# Editing a nanobody against a Streptomyces acyl carrier protein

The target was an acyl carrier protein from Streptomyces.

Target sequence: MTTVLDRVTQILVSHLGVDEGQVTPDTGFKELGMDSLDLVEIIIRFEEEFASEADSGDEFEITDDQARKITTVDDAVTYLKSRGIQDR

Starting nanobody, numbered sequentially rather than by an antibody scheme: QVQLQESGGGLVQTGGSLRLSCKASGRLFVFYDMAWSRQAPGKQREFVASINWLDDSTYYSGSVKGRFTVSRDNAKETVYLQMNDLKPEDSAVYYCAAALSDDLVYSNDQLAYWGRGTQVTVSS

Predicted starting complex, target first:
């Protein structure tokens, strides 16, 4: 079973080069040292990773308002699940 | 990434006011620091003002501080420069610019994306 949390975690690990143990649901993106470029790239990576599973189909986009609310790992997981994305 | 288009330039008398707009197109405008710079004929491009993406904090060059105000409207994907008490030395092409960085933006070297510019002419 691969959870949405696991997939979000791997995206962050791959992008930032951090240890998997540094990434918990409560971990803030700023606490991981992400700047605004990192945030933009991570949002795009979430769209790419989850597009085929989202309730909007091929037009899965995270809006500016939604992106500003995603500040922790758990925020990302909760938002993705709210769009119909499920644990595998 | 982001493309920028300025508007609102024109001819104005000394002491007058003008508001410039810069419309951004692209994704995730809310994460960009935005700035204004200007270039008068025969001079180097001069940094004017910036506004931070996270908290809307602002920075102004000494030549415009107290007269110019930068602001942004994320819903309209637009940044503004309100210019009051205009002087002939404010005449220039004004450029909108943007960066993806958490650093304080105070210099043209920090800016990655540029508009085509809009002319402001302040007559005596």
């Amino acid at each position: 079973m691969t959870t949405v949390l696991d997939r979000v975690t791997q995206i962050l690990v791959s992008h930032l080069g951090v240890d998997e143990g540094q990434v918990t649901p409560d971990t803030g993106f700023k606490e991981l040292g992400m700047d605004s470029l990192d945030l933009v790239e991570i949002i795009i990576r979430f769209e790419e990773e989850f597009a085929s599973e989202a309730d909007s189909g091929d037009e899965f986009e995270i809006t500016d308002d939604q992106a500003r609310k995603i500040t922790t790992v758990d925020d990302a997981v909760t938002y993705l699940k709210s769009r119909g994305i499920q644990d595998r | 990434q982001v493309q920028l288009q300025e508007s609102g330039g024109g001819l104005v008398q000394t002491g007058g006011s003008l508001r410039l707009s810069c419309k951004a197109s692209g994704r995730l405008f809310v994460f960009y620091d935005m700035a204004w710079s200007r270039q008068a004929p025969g001079k180097q491009r001069e940094f004017v003002a910036s506004i931070n993406w996270l908290d809307d904090s602002t920075y102004y060059s000494g030549s415009v501080k107290g007269r110019f105000t930068v602001s942004r409207d994320n819903a309209k994907e637009t940044v503004y420069l309100q210019m009051n008490d205009l002087k002939p030395e404010d005449s220039a092409v004004y450029y909108c610019a943007a960066a993806l960085s958490d650093d304080l933006v105070y210099s043209n070297d920090q800016l990655a994306y540029w508009g085509r510019g809009t002319q402001v002419t302040v007559s005596s």

No experiment stands behind the structures or binding outcomes described here; all are computed predictions.

## Trial 1: V30E

Given V30E, the variant was expected to fall far short of the running best, at this point the starting design, in binding the target. Val30, in the binder's CDR1 loop, had rested against the target's Asp64 and Arg68. With glutamate there, the nanobody could not be placed on the target with confidence. A carboxylate might have paired with Arg68, but it would also have lain near Asp64, and that repulsion may have dominated. Val30 was retained.

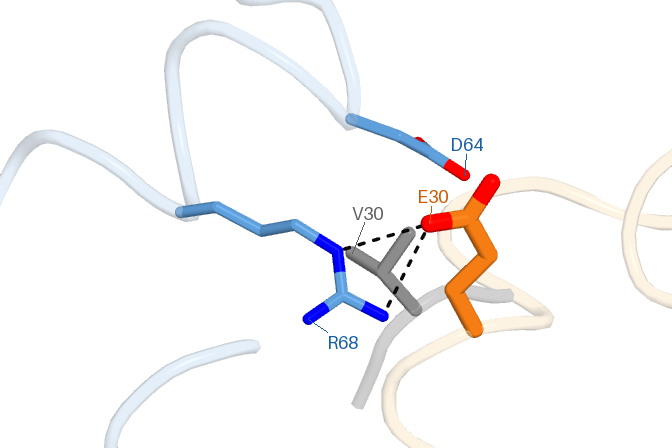
V30E is shown beside the target's Asp64 and Arg68, with the old side chain in gray, the new one in orange and target residues in blue. Here and below, any dashes link polar atoms that lie close in one sampled model; some don't hold up in repeat predictions, and the text doesn't count them.

## Trial 2: D33S

The D33S mutant looked like a large improvement in predicted binding. Neither the original Asp33 of CDR1 nor the serine replacing it made a lasting contact with the target, so contacts did not explain the gain. Removing a negative charge may have suited this acidic target, or the smaller side chain may have let the binder's loops settle differently. D33S was carried forward into the running best.

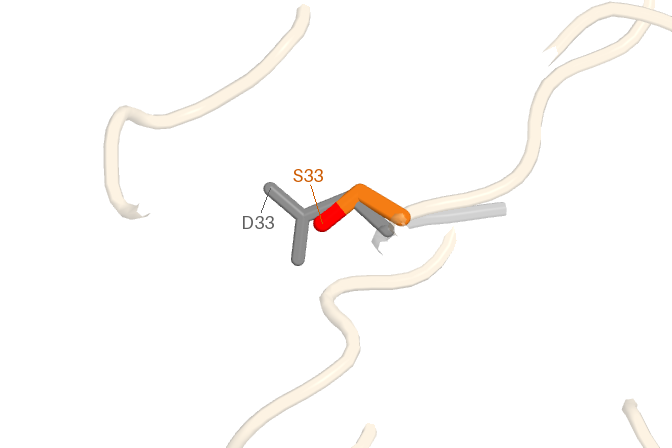
D33S is shown with no target residue near enough to be drawn.

## Trial 3: V105I and Y106T

Versus the running best, the variant with V105I and Y106T was predicted to bind better. These CDR3 edits enlarged one aliphatic side chain and exchanged an aromatic one for a small polar one. Neither position engaged the target consistently before or after, so the benefit was presumably indirect and could not be assigned to either edit. Both joined D33S in the running best.

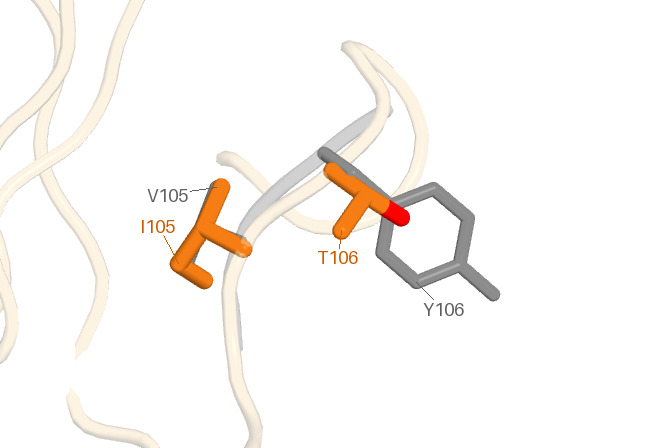
V105I and Y106T are shown, with the target too distant to appear.

## Trial 4: L28I, L54G and S101E

If tested, the combination of L28I, L54G and S101E would be expected to come out far behind the running best. The binder's Leu28 had packed against the target's helical Val40 and Ile43 while its backbone hydrogen-bonded to Asp64. Leu54 in CDR2 had only grazed the target's Lys30 and Arg68, and the backbone of Ser101 in CDR3 had bonded to the target's Ser36.

No reliable binding arrangement emerged for the variant. Altered branching at position 28, a more flexible CDR2 or an added negative charge could each have contributed. All three edits were discarded.

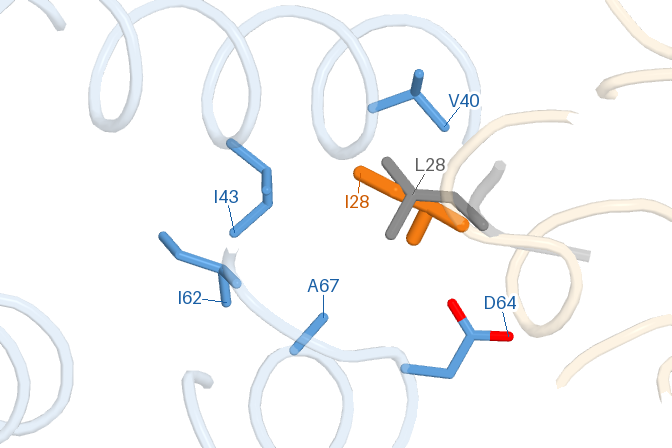
L28I is shown among the target's Val40, Ile43, Ile62, Asp64 and Ala67.

## Trial 5: F29M and W53F

F29M and W53F were evaluated together for their effect on binding, and the prediction was strongly unfavorable. Trp53 in CDR2 had lain against the target's Ser36 and Leu39, with a hydrogen bond from its backbone to Arg68. Phe53 held none of these contacts, suggesting that the smaller ring could not span the same surface.

In CDR1, Met29 only brushed the target's Asp64, to which the backbone of Phe29 had been bonded. The binder's Phe31 also lost its backbone hydrogen bond to the target's Ser36, so the disturbance reached beyond the edited sites. Neither edit was kept.

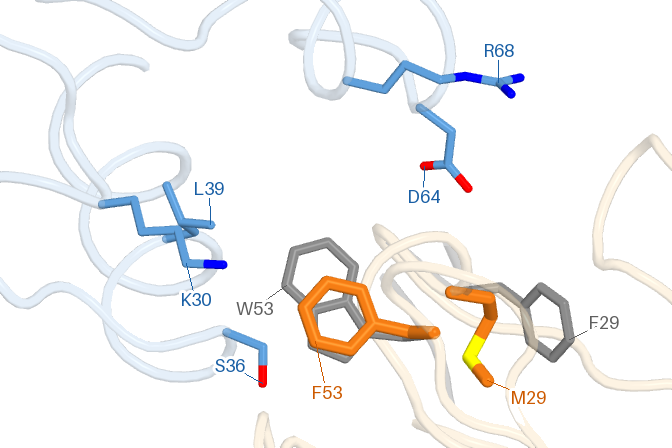
W53F and F29M are shown with the target's Lys30, Ser36, Leu39, Asp64 and Arg68.

## Trial 6: L28I, F31H and S101T

Per the model, binding after L28I, F31H and S101T moved sharply downward relative to the running best. Besides bonding to Ser36, the binder's Phe31 had covered a nonpolar patch formed by the target's Leu39, Val40 and Ala67. The more polar histidine probably suited this patch less well, while isoleucine and threonine introduced branching beside backbone groups that had bonded to the target. The variant had no dependable modelled pose, and these possible causes could not be separated. The running best was unchanged.

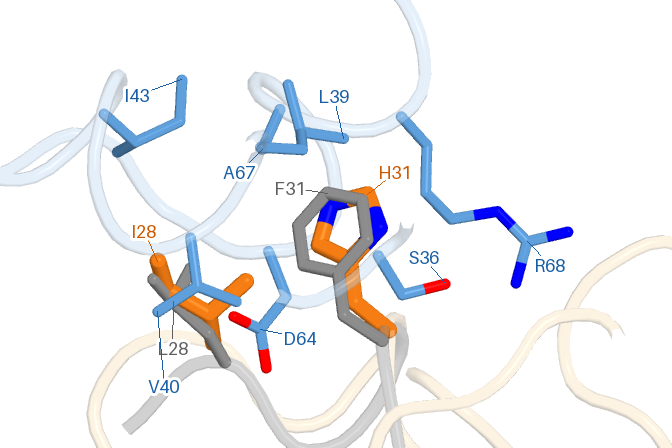
F31H and L28I are shown against the target's Ser36, Leu39, Val40, Ile43, Asp64, Ala67 and Arg68.

## Trial 7: F29Y, W53Y and L54W

Given F29Y, W53Y and L54W, the variant was expected to roughly equal the running best in binding the target. The binder's Tyr53 still packed against the target's Ser36 but lacked tryptophan's contacts with Leu39 and Arg68. Tyr29 made only glancing contact with the target's Asp64, in place of a backbone hydrogen bond, and Trp54 merely skimmed Arg68.

These thinner contacts did not explain why the prediction held level. They did show that tryptophan at position 53 was replaceable in at least this combination. The edits were not carried forward.

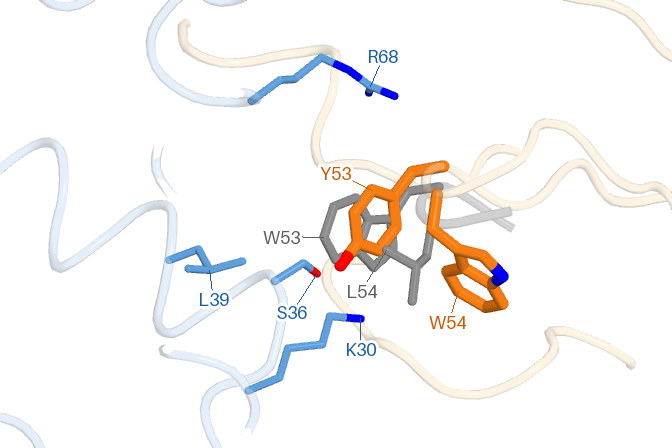
W53Y and L54W are shown near the target's Lys30, Ser36, Leu39 and Arg68.

## Trial 8: L28N and L104I

The mutant carrying L28N and L104I looked like a long step backward in predicted binding. The binder's Asn28 preserved the backbone hydrogen bond to the target's Asp64 and the contact with Val40, but no longer reached Ile43. Leu100 in CDR3 also lost its packing against the target's Ser36.

Binder position 104 had no stable target contact with either side chain. A polar amide on a hydrophobic helix face was therefore the likelier cause, although an indirect effect of L104I remained possible. Both edits were dropped.

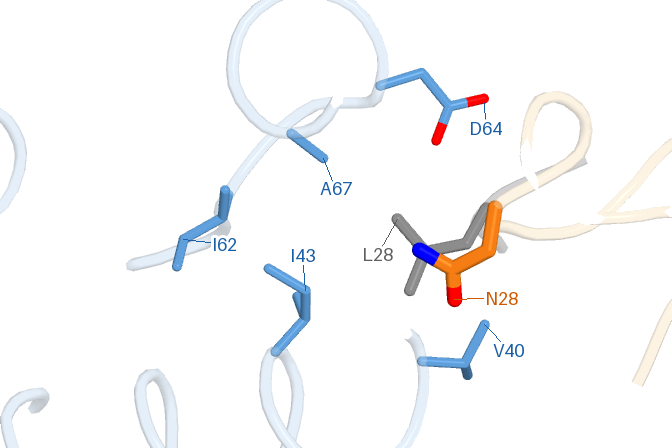
L28N is shown with the target's Val40, Ile43, Ile62, Asp64 and Ala67.

## Trial 9: L28I, W53S and L54R

Versus the running best, the variant with L28I, W53S and L54R was predicted to bind far worse. No convincing complex was obtained. Serine was probably too small to replace the binder's Trp53 against the target's Ser36 and Leu39, and Arg54 brought a positive charge to a site near the target's Lys30 and Arg68. L28I had again accompanied the loss of a clear pose, which cast suspicion on it without isolating its effect. None of the edits was retained.

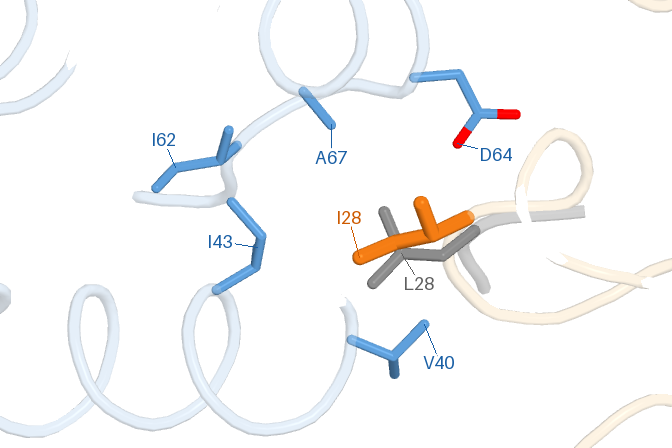
L28I is shown facing the target's Val40, Ile43, Ile62, Asp64 and Ala67.

## Trial 10: L28F, F29I and L54H

If tested, L28F, F29I and L54H together would be expected to finish far behind the running best. The binder's Phe28 kept leucine's contacts with the target's Val40 and Ile43 and extended to Ile44. Both edited CDR1 positions still bonded to Asp64 through their backbones, while His54 made no lasting contact.

Elsewhere in the binder, Phe31 lost its hydrogen bond to the target's Ser36 and Trp53 came away from Leu39. The larger ring may have shifted the binder, at a cost that outweighed both the added packing and the relief of a like-charge approach between framework Glu77 and the target's Asp64. The edits were set aside.

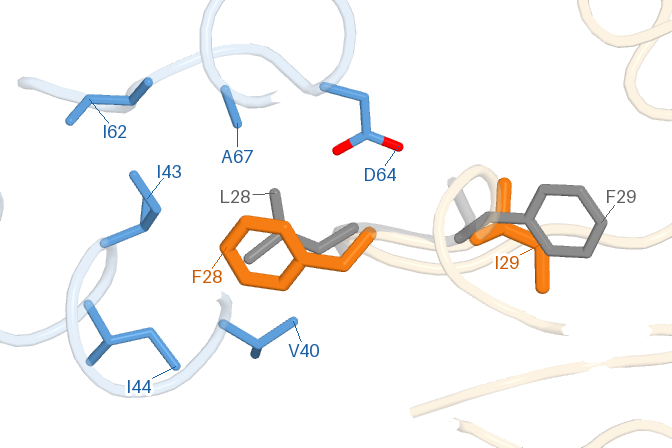
L28F and F29I are shown with the target's Val40, Ile43, Ile44, Ile62, Asp64 and Ala67.

## Trial 11: S101D

S101D was evaluated alone, and its predicted effect on binding was unfavorable. The binder's Asp101 retained the backbone hydrogen bond to the target's Ser36. Its neighbor Asp102 gained a hydrogen bond to that same serine, but Phe31 lost its own. The added carboxylate may have been unwelcome near the target's Asp35, or the rearrangement around Ser36 may have been a poor exchange. Ser101 stayed.

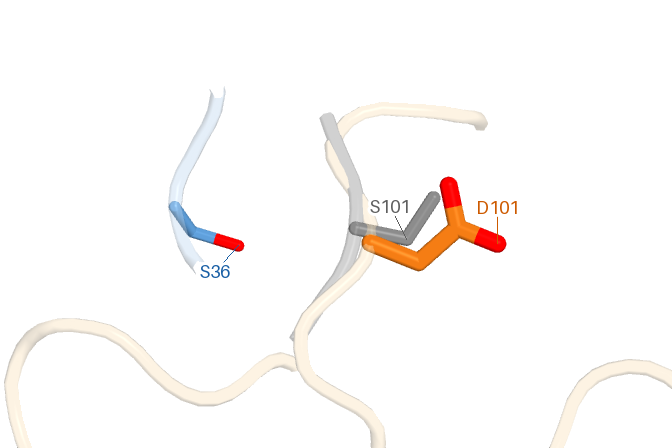
S101D is shown beside the target's Ser36.

## Trial 12: W53E, S101T and D102Y

Per the model, binding after W53E, S101T and D102Y fell steeply from that of the running best. The binder's Asp102 had formed a salt bridge with the target's Lys30, packed against Asp35 and bonded to the backbone of Ser36. Tyr102 offered only packing, against Asp35 and Ser36.

The binder's Glu53 hydrogen-bonded to Ser36 but gave up tryptophan's contacts, and the backbone bonds from positions 101 and 31 to that serine disappeared. Losing both nonpolar cover and established polar links plausibly accounted for the decline, though no single edit could be blamed. All were rejected.

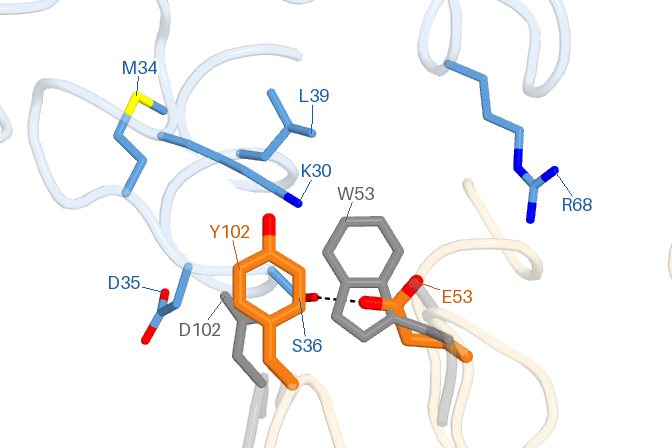
D102Y and W53E are shown with the target's Lys30, Met34, Asp35, Ser36, Leu39 and Arg68.

## Trial 13: F29Y

Given F29Y alone, the variant was expected to fall short of the running best in binding the target. The binder's Tyr29 kept the backbone hydrogen bond to the target's Asp64, so the contacts gave no reason for the hydroxyl's cost. The same edit had belonged to the neutral combination in trial 7, suggesting that its partners there had compensated for it. Phe29 was retained.

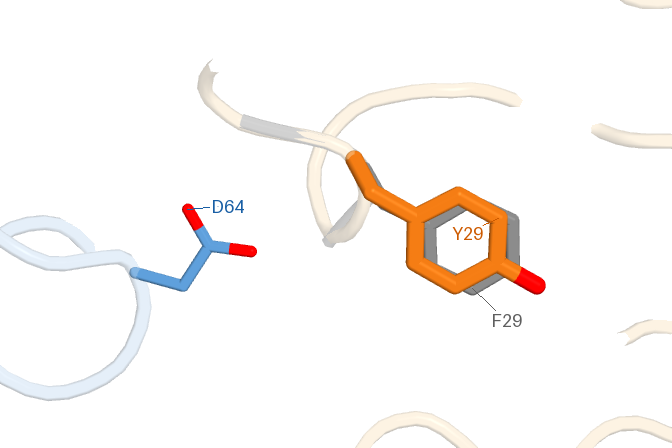
F29Y is shown next to the target's Asp64.

## Trial 14: L54D, N108P and A112D

The mutant with L54D, N108P and A112D looked like an improvement in predicted binding. Where the binder's Leu54 had scarcely met the target's Lys30 and Arg68, Asp54 formed a salt bridge with Lys30. In the resulting design, the binder's Asp102 no longer bridged to that lysine, so Lys30 had in effect changed partners.

Positions 108 and 112 in CDR3 had no steady hold on the target before or after. Matching an acid to a basic site was the most visible explanation, but proline might also have stiffened the loop, and no edit was isolated. All three entered the running best.

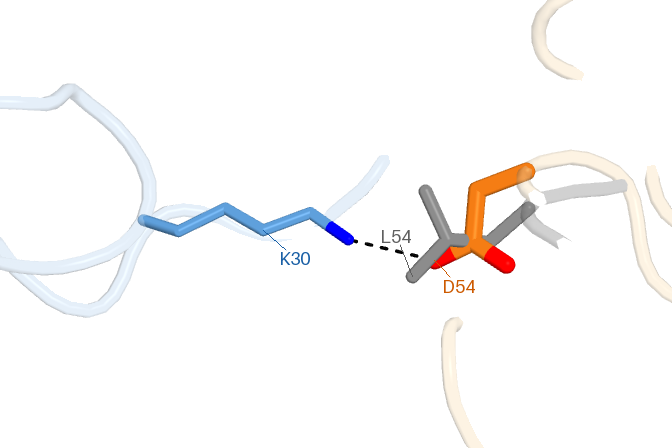
L54D is shown beside the target's Lys30.

## Trial 15: R27K, L100I and D102G

Versus the running best, the variant with R27K, L100I and D102G was predicted to bind far worse. Arg27 in CDR1 had formed salt bridges with the target's Glu47 and Glu61 and a hydrogen bond to the backbone of Ile62. In CDR3, Leu100 had nestled against the target's Ser36, Leu37 and Val40, and Asp102 had engaged Asp35 and Ser36.

The variant could not be positioned reliably. Lysine preserved the charge but lacked arginine's broad hydrogen-bonding group, isoleucine changed the packing shape, and glycine removed a side chain altogether. Any of these might have mattered, and none was kept.

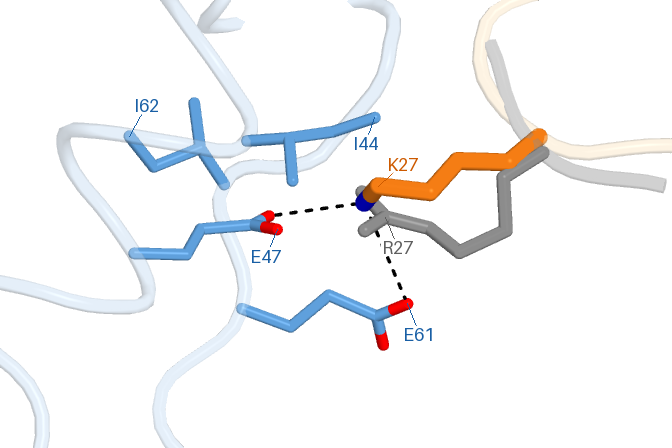
R27K is shown with the target's Ile44, Glu47, Glu61 and Ile62.

## Trial 16: V30G

Per the model, binding after V30G moved neither appreciably up nor down from the running best. The binder's Gly30 replaced valine's packing against the target's Asp64 and Arg68 with backbone hydrogen bonds to both, while Leu100 lost its contact with Ser36. These changes apparently balanced. Since the valine side chain was dispensable, the penalty for V30E more likely arose from glutamate's charge or bulk than from lost packing. Val30 remained.

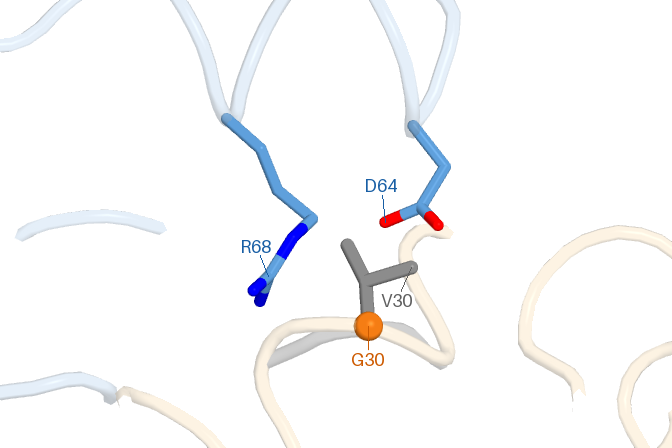
V30G is shown with the target's Asp64 and Arg68.

## The design with D33S, L54D, V105I, Y106T, N108P and A112D

The best design overall combined the edits from trials 2, 3 and 14. It was predicted to bind far better than the starting nanobody, and its interface was modelled with confidence. Of its edited residues, only Asp54 contacted the target steadily.

Final sequence: QVQLQESGGGLVQTGGSLRLSCKASGRLFVFYSMAWSRQAPGKQREFVASINWDDDSTYYSGSVKGRFTVSRDNAKETVYLQMNDLKPEDSAVYYCAAALSDDLITSPDQLDYWGRGTQVTVSS

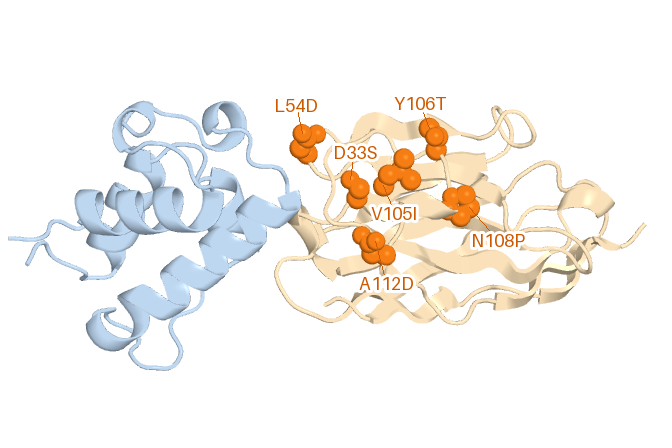
The whole final complex is shown with the target in pale blue, the binder in pale orange and the side chains that differ from the start as orange spheres.

The predictions favored a binder that covered the target's hydrophobic helix face, from Leu37 to Ile43, with leucines at positions 28 and 100 and aromatic rings at 31 and 53. Around that core, they favored Arg27 opposite the target's Glu47 and Glu61, and an aspartate at 54 opposite Lys30. The target's Ser36 was held by the backbones of the binder's Phe31 and Ser101 and by Asp102, and the Phe31 bond was repeatedly missing from poorer variants. Outside the direct contacts, serine was strongly preferred to aspartate at binder position 33.

Single edits argued against glutamate at binder position 30, aspartate at 101 and tyrosine at 29, whereas glycine at 30 was tolerated. Combined edits argued, less conclusively, against replacing Leu28 even with isoleucine, and against phenylalanine, serine or glutamate at 53. Overall, the predictions favored preserving the shape of the hydrophobic core and seeking gains at its charged rim and in loop positions that did not touch the target.